Side-chain chemistry in a minibinder for a DUF86 domain-containing protein

How does a small protein grip a surface where a modest hydrophobic patch lies among long, flexible, charged side chains? It has to cover leucine and alanine while leaving the neighbouring arginine and lysine either in water or paired with a polar partner. That was the problem posed by a largely helical site on our target, a DUF86 domain-containing protein from unclassified Betaproteobacteria.

The target sequence was: MEFDVEVVEARLRELSRRLDRVAARKPRSLRQLAADEDLQDILSRNLELAVQACVDVAAHLCGAYGVVPATAGEAFEVLGKRGVVSRPLATRLKRAVGFRNVLAHEYVEVDWKIVMRVIRSDTRDLTAFGKAMLALVERARRKPLL

The starting minibinder, 66 residues long, was: SKEQLKKEIIEFAKLLFKNYQPSQIEELERLVEEASEKKLKKIYALLDSGEQPDISDFIAKVRELN

The predicted pose of the binder on its target:
Amino acid sequence: MEFDVEVVEARLRELSRRLDRVAARKPRSLRQLAADEDLQDILSRNLELAVQACVDVAAHLCGAYGVVPATAGEAFEVLGKRGVVSRPLATRLKRAVGFRNVLAHEYVEVDWKIVMRVIRSDTRDLTAFGKAMLALVERARRKPLL
Amino acid sequence: SKEQLKKEIIEFAKLLFKNYQPSQIEELERLVEEASEKKLKKIYALLDSGEQPDISDFIAKVRELN
Repeated sequence: MEFDVEVVEARLRELSRRLDRVAARKPRSLRQLAADEDLQDILSRNLELAVQACVDVAAHLCGAYGVVPATAGEAFEVLGKRGVVSRPLATRLKRAVGFRNVLAHEYVEVDWKIVMRVIRSDTRDLTAFGKAMLALVERARRKPLL
Repeated sequence: SKEQLKKEIIEFAKLLFKNYQPSQIEELERLVEEASEKKLKKIYALLDSGEQPDISDFIAKVRELN
């Protein structure tokens, strides 16, 4: 598989930056999150962009496989089927796309109970994806031609 | 205080369950008014858990608390 290592690395830096910003502002409680509109805006934006960075990497890798996914969720399914990430992780990342879409269409009230759950546990899936992609990049760099 | 905790539970529930009906808030207010301080702390913890999908489910769970 041949992919542009620098494109993937740039997206992984963006993912890391966004996850760091979420972690730095992790609410102490659901009450704090539900009551603080500035915190809501910061967390929503950085969560949306973190998921988008993962989507961008997945789409790039699909291109290297000669696949053009119809949706962001399909990109993760392709990676799961090809063993790039586990199938359970691919399924959870596909769900993260649905969450990102809810945040992007904020004219409907956001359910902060769900956002709090994402912050407390589901960002681990984004971190796991980032680690898998970093390992992929490192393997690509370590396979020198003789 | 107990009275402050009662007010906080109602305010917090309104923040989480923005699609509530006035009668549902009135029912929650009744349950909260009747509750001991120990039960009020359990009610608050239940709210903060985020486990109840809507106010109807939350009220039903509050009725089940001892």

Every structure and binding effect described here was predicted, and none was measured.

In the starting model, the binder's first helix did most of the touching. Its E8 formed a salt bridge with target R31, F12 lay against target L30 and R31, L15 met target A35, and L16 met target L30. From helix 3, binder D48 hydrogen-bonded to the backbone of target L30. In each round, a script made substitutions in the best design so far, which I will call the parent sequence.

Round 1. F17->Y, D48->E and Q52->E came together. The binder's loop residues F17 and Q52 only grazed target K113, while D48 held its hydrogen bond to target L30. Predicted binding was stronger, and all three were carried forward. Y17 now rested against K113, while E52 stayed marginal. E48 lay along target S29 and L30 and hydrogen-bonded to the backbone of L30 and R31. Glutamate's extra methylene plausibly gave better reach, although this round could not apportion the credit.

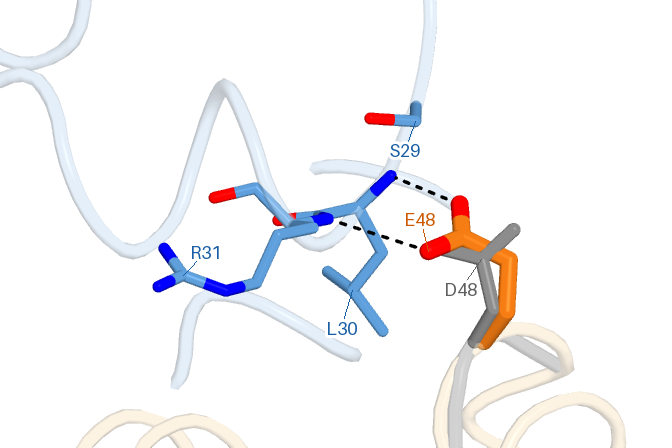
Binder D48->E beside target S29, L30 and R31, with the old side chain gray, the new one orange and target residues blue. Throughout, dashed lines are the polar contacts of just the one model drawn; only those that persist from model to model count as bonds in the text.

Round 2. Q24->E changed a residue in binder helix 2 that had no lasting contact with the target. It strengthened predicted binding and entered the parent sequence. E24 made no lasting contact either, so the contacts did not explain the gain. Added negative charge may have suited a site rich in basic residues.

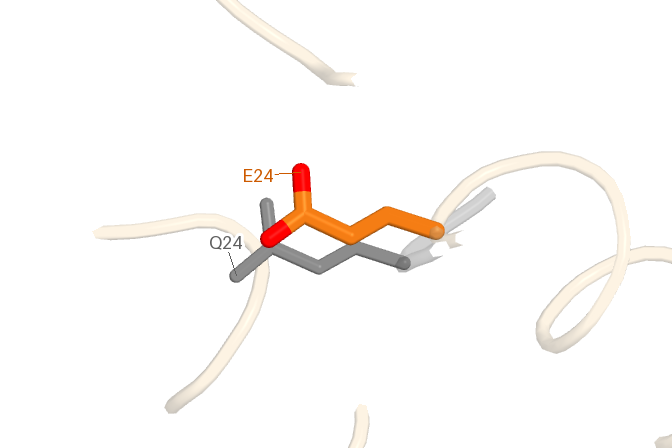
Binder Q24->E, with no target residue close enough to draw.

Round 3. Next came E11->W and F12->Y in helix 1, with G50->D in a loop. E11 had brushed target R31, F12 had covered L30 and R31, and G50 had skirted L30 and K113. Predicted binding was much weaker, so the parent sequence stood. The variant could not be placed reliably on the target, and no single substitution could be blamed.

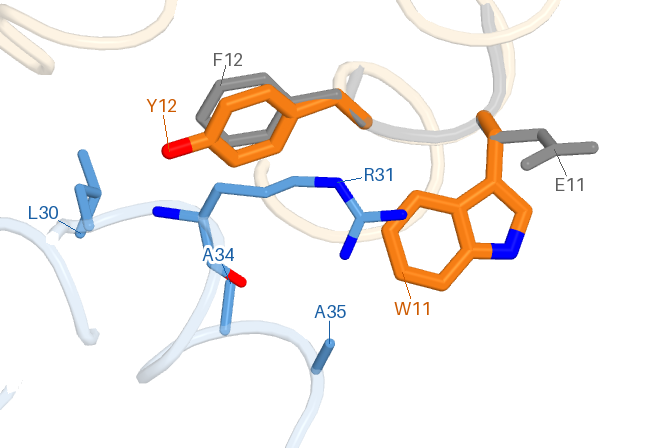
Binder E11->W and F12->Y, overlaid on the parent pose, with target L30, R31, A34 and A35.

Round 4. K18->Y replaced a loop lysine that formed a salt bridge with target E109. The result was far weaker predicted binding, and lysine stayed. No dependable bound structure emerged, but a neutral aromatic ring was probably a poor replacement for a flexible positive charge beside that glutamate.

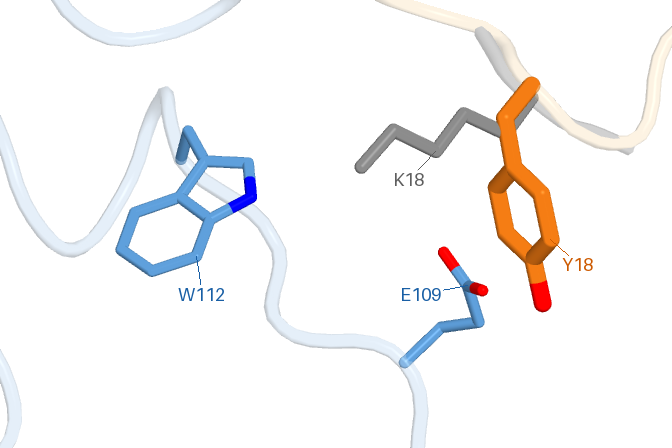
Binder K18->Y, overlaid on the parent pose, with target E109 and W112.

Round 5. L16->Q was paired with P53->E. In helix 1, L16 sat against target L30 and K113, while the backbone of loop residue P53 hydrogen-bonded to K113. The pair greatly weakened predicted binding and was dropped. The binder's placement became uncertain. Glutamine may have put a polar group into a hydrophobic contact, or losing proline may have loosened the loop.

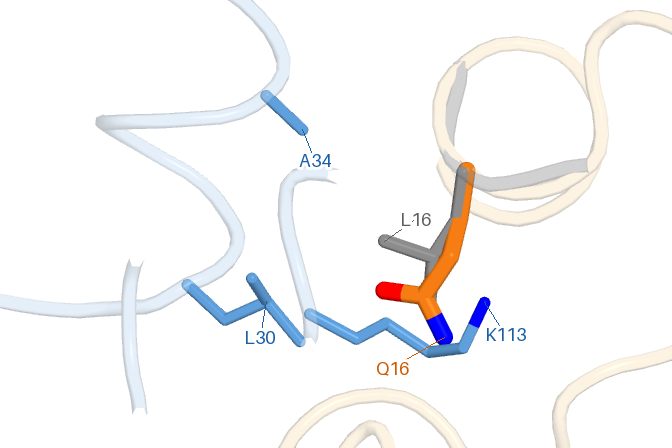
Binder L16->Q, overlaid on the parent pose, with target L30, A34 and K113.

Round 6. Helix 3 received Y44->W and E48->D. Y44 had only light contact with target R31, whereas E48 lay against S29 and L30 and bonded to the backbone of L30 and R31. Predicted binding came out much weaker, and neither was kept. With no trustworthy pose, either the shorter acid or the bulkier ring could have been responsible.

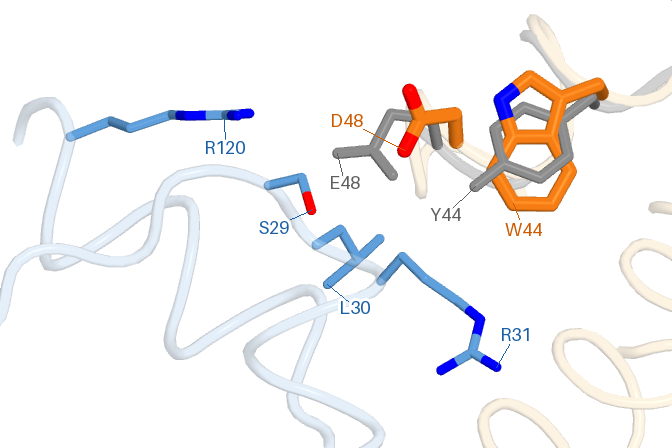
Binder E48->D and Y44->W, overlaid on the parent pose, with target S29, L30, R31 and R120.

Round 7. E48->D returned alongside Y17->L. E48 held the same backbone hydrogen bonds, and Y17 only brushed target K113 in this parent's model. This variant was set aside with far weaker predicted binding and no reliable pose. The substitution shared with round 6 suggested that side-chain length mattered at position 48, though it was never tested alone.

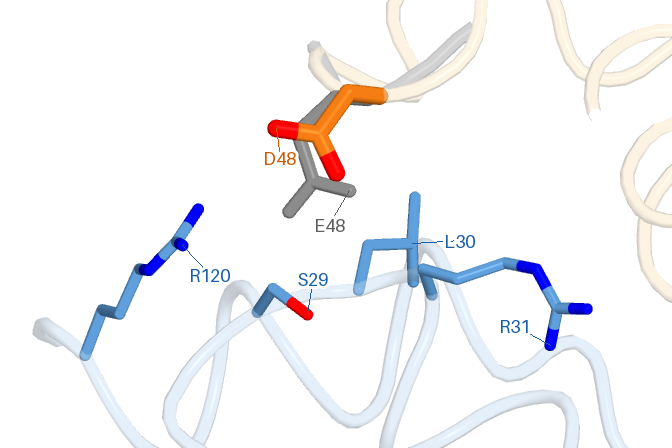
Binder E48->D, overlaid on the parent pose, with target S29, L30, R31 and R120.

Round 8. G50->Y put a large ring on a loop position that just reached target L30 and K113. Predicted binding became much weaker, and glycine remained. The complex was too uncertain to interpret. Perhaps there was no room for the ring, or the loop needed backbone angles that glycine adopts most easily.

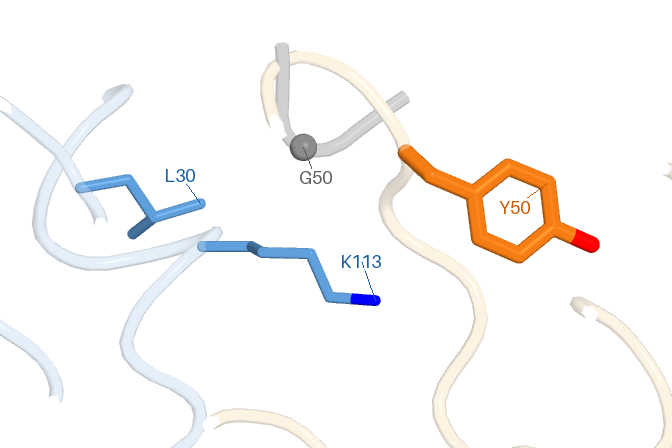
Binder G50->Y with target L30 and K113.

Round 9. L16->A trimmed the leucine lying against target L30 and K113 to a methyl group. That left predicted binding far weaker, and the parent sequence was retained. No convincing pose was found, and alanine was probably too small to fill the leucine's space.

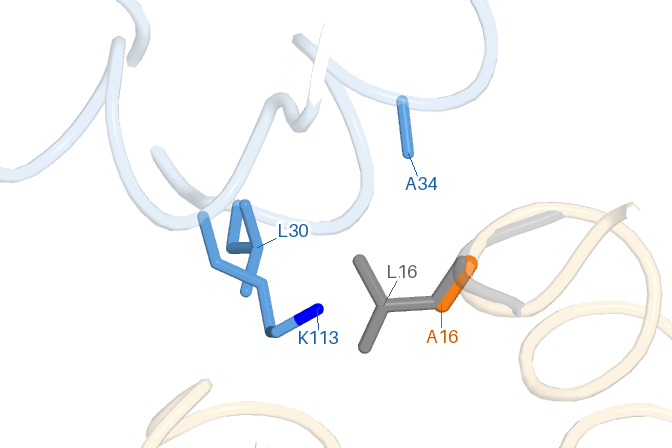
Binder L16->A, overlaid on the parent pose, with target L30, A34 and K113.

Round 10. L16->V offered a branched hydrophobic side chain at the same contact with target L30 and K113. Predicted binding was again much weaker, the placement was unreliable, and leucine stayed. Valine is shorter and less comfortable in a helix. Together with alanine and glutamine, it suggested a need for both reach and hydrophobicity here.

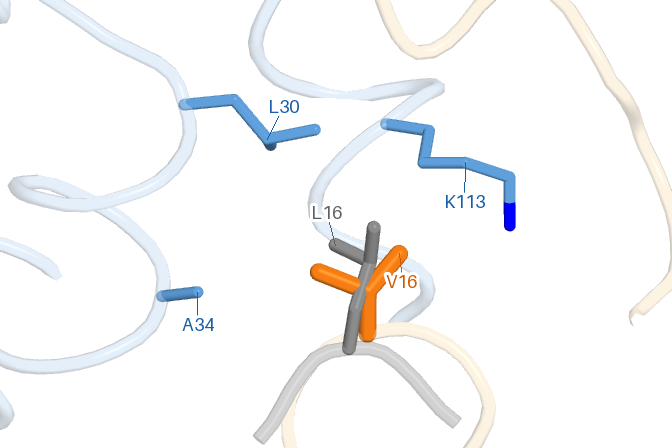
Binder L16->V with target L30, A34 and K113.

Round 11. F12->Y and P53->Y altered the ring covering target L30 and R31 and the proline whose backbone bonded to target K113. Much weaker predicted binding followed, and both were discarded. No clear bound arrangement survived. A hydroxyl may have been costly to bury at position 12, but the lost proline was an equally possible cause.

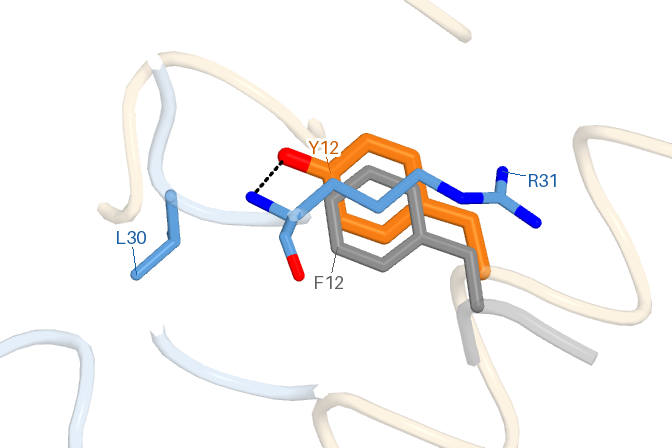
Binder F12->Y with target L30 and R31.

Round 12. F58->L changed a helix 4 residue with no persistent target contact. Predicted binding grew stronger, and this became the parent sequence. L58 also stayed off the interface, yet binder Y17 settled against target K113 again and binder E48 gained a salt bridge with target R120. The smaller side chain may have acted indirectly, by adjusting how the binder's helices fitted together.

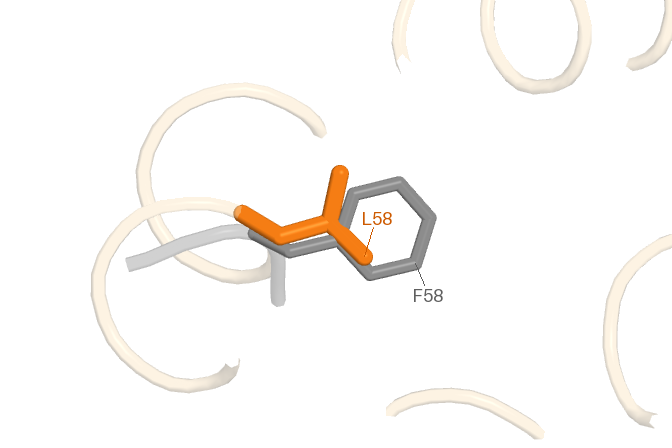
Binder F58->L, with no target residue near enough to show.

Round 13. K18->L replaced the loop lysine, which now lay against target E109. Leucine made predicted binding far weaker and was not adopted. As with tyrosine, the binder had no well-defined placement. Both replacements removed the positive charge, which suggested that it mattered near E109 even when no salt bridge was modelled.

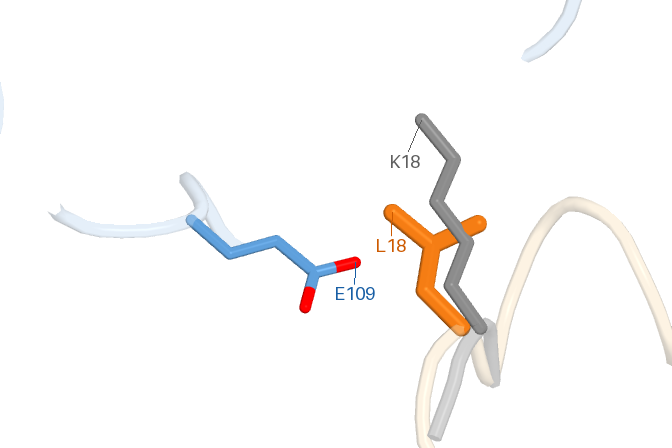
Binder K18->L, overlaid on the parent pose, with target E109.

Round 14. L47->R in helix 3 accompanied G50->L. Both old residues grazed target L30, and G50 also grazed K113. Predicted binding was much weaker, leaving the parent sequence unchanged. The pose was unresolved. The loss fitted a need for glycine at position 50, although arginine could also have been repelled by this basic site.

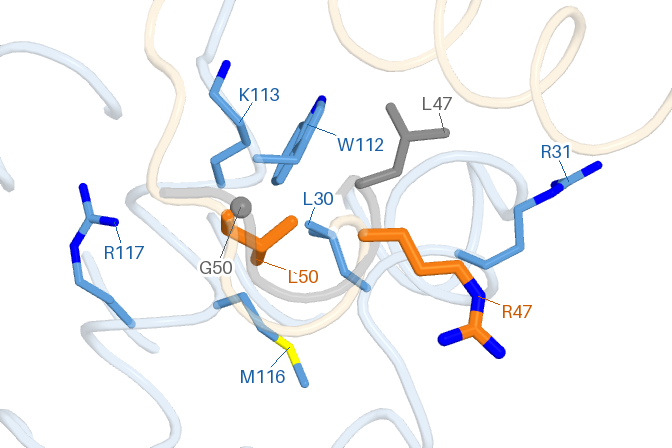
Binder G50->L and L47->R, overlaid on the parent pose, with target L30, R31, W112, K113, M116 and R117.

Round 15. F12->L, Y17->F and N19->Y arrived together. F12 had covered target L30 and R31, Y17 had rested on K113, and loop residue N19 had hydrogen-bonded to E109. The combination gave far weaker predicted binding and was dropped. L12 kept R31 but lost L30, F17 still rested on K113, and Y19 merely brushed E109. Binder L16 gained a backbone hydrogen bond to target K113. The lost L30 contact and E109 hydrogen bond were the likeliest costs, though neither was isolated.

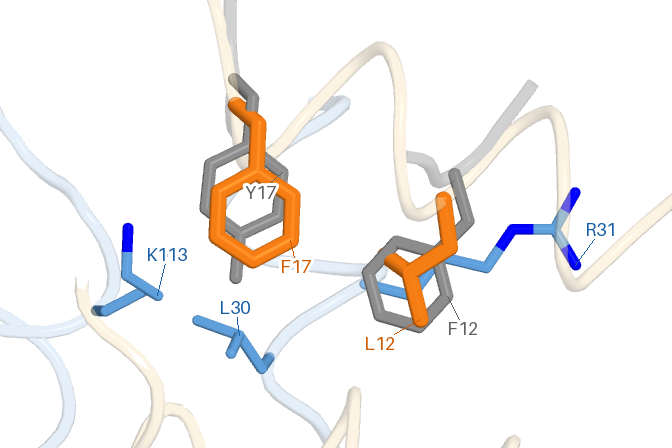
Binder F12->L and Y17->F with target L30, R31 and K113.

Round 16. E11->H was combined with Y20->A. E11 lightly touched target R31, and loop residue Y20 had no regular target partner. Predicted binding was stronger, and both were kept. H11 still only brushed R31 and A20 stayed off the interface, so the contacts offered no explanation.

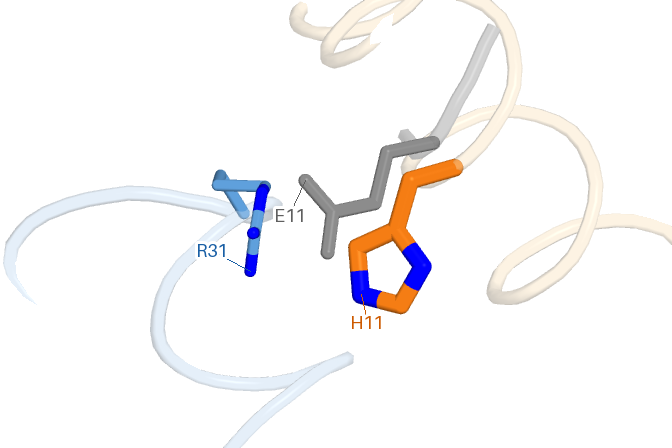
Binder E11->H with target R31.

Round 17. The substitutions were F12->W, E48->L and P53->D. F12 and E48 both engaged target L30 and R31, E48 also met S29, and P53 by now only grazed K113. Predicted binding turned much weaker, and none was retained. There was no reliable pose to inspect. Leucine's side chain could not have made glutamate's hydrogen bonds, but the larger ring or altered loop may also have contributed.

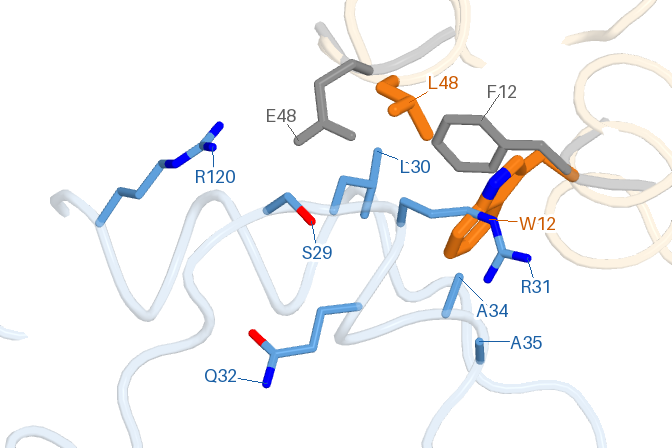
Binder E48->L and F12->W, overlaid on the parent pose, with target S29, L30, R31, Q32, A34, A35 and R120.

The best design was the one from round 16, carrying E11->H, F17->Y, Y20->A, Q24->E, D48->E, Q52->E and F58->L. Its predicted binding was far stronger than that of the start, and its interface was modelled with confidence.

Its sequence was: SKEQLKKEIIHFAKLLYKNAQPSEIEELERLVEEASEKKLKKIYALLESGEEPDISDLIAKVRELN

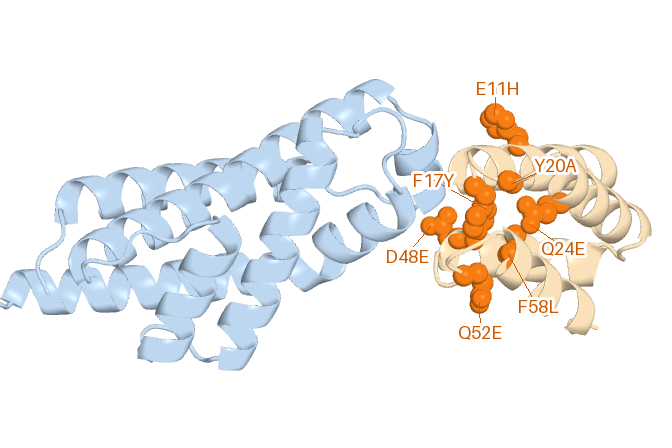
The whole final complex, with the target pale blue, the binder pale orange and side chains that differ from the start as orange spheres.

So what did this target want? The predictions favored a hydrophobic face on binder helix 1, with F12 on target L30 and R31, L15 on A34 and A35, and L16 on L30. Around it they favored binder E8 paired with target R31, Y17 against target K113, a positive K18 near target E109, and a glutamate at position 48 reaching the backbone of target L30 and R31. E8 and L15 were never varied, so their roles rested on the models alone. Away from the interface, the predictions preferred binder E24 and L58.

The clearest things to avoid, judging by single substitutions, were shortening binder L16, replacing K18 with a neutral hydrophobic residue, and putting a large ring at G50. The predictions also disfavored every variant that replaced F12, E48 or P53, though those substitutions always came with others.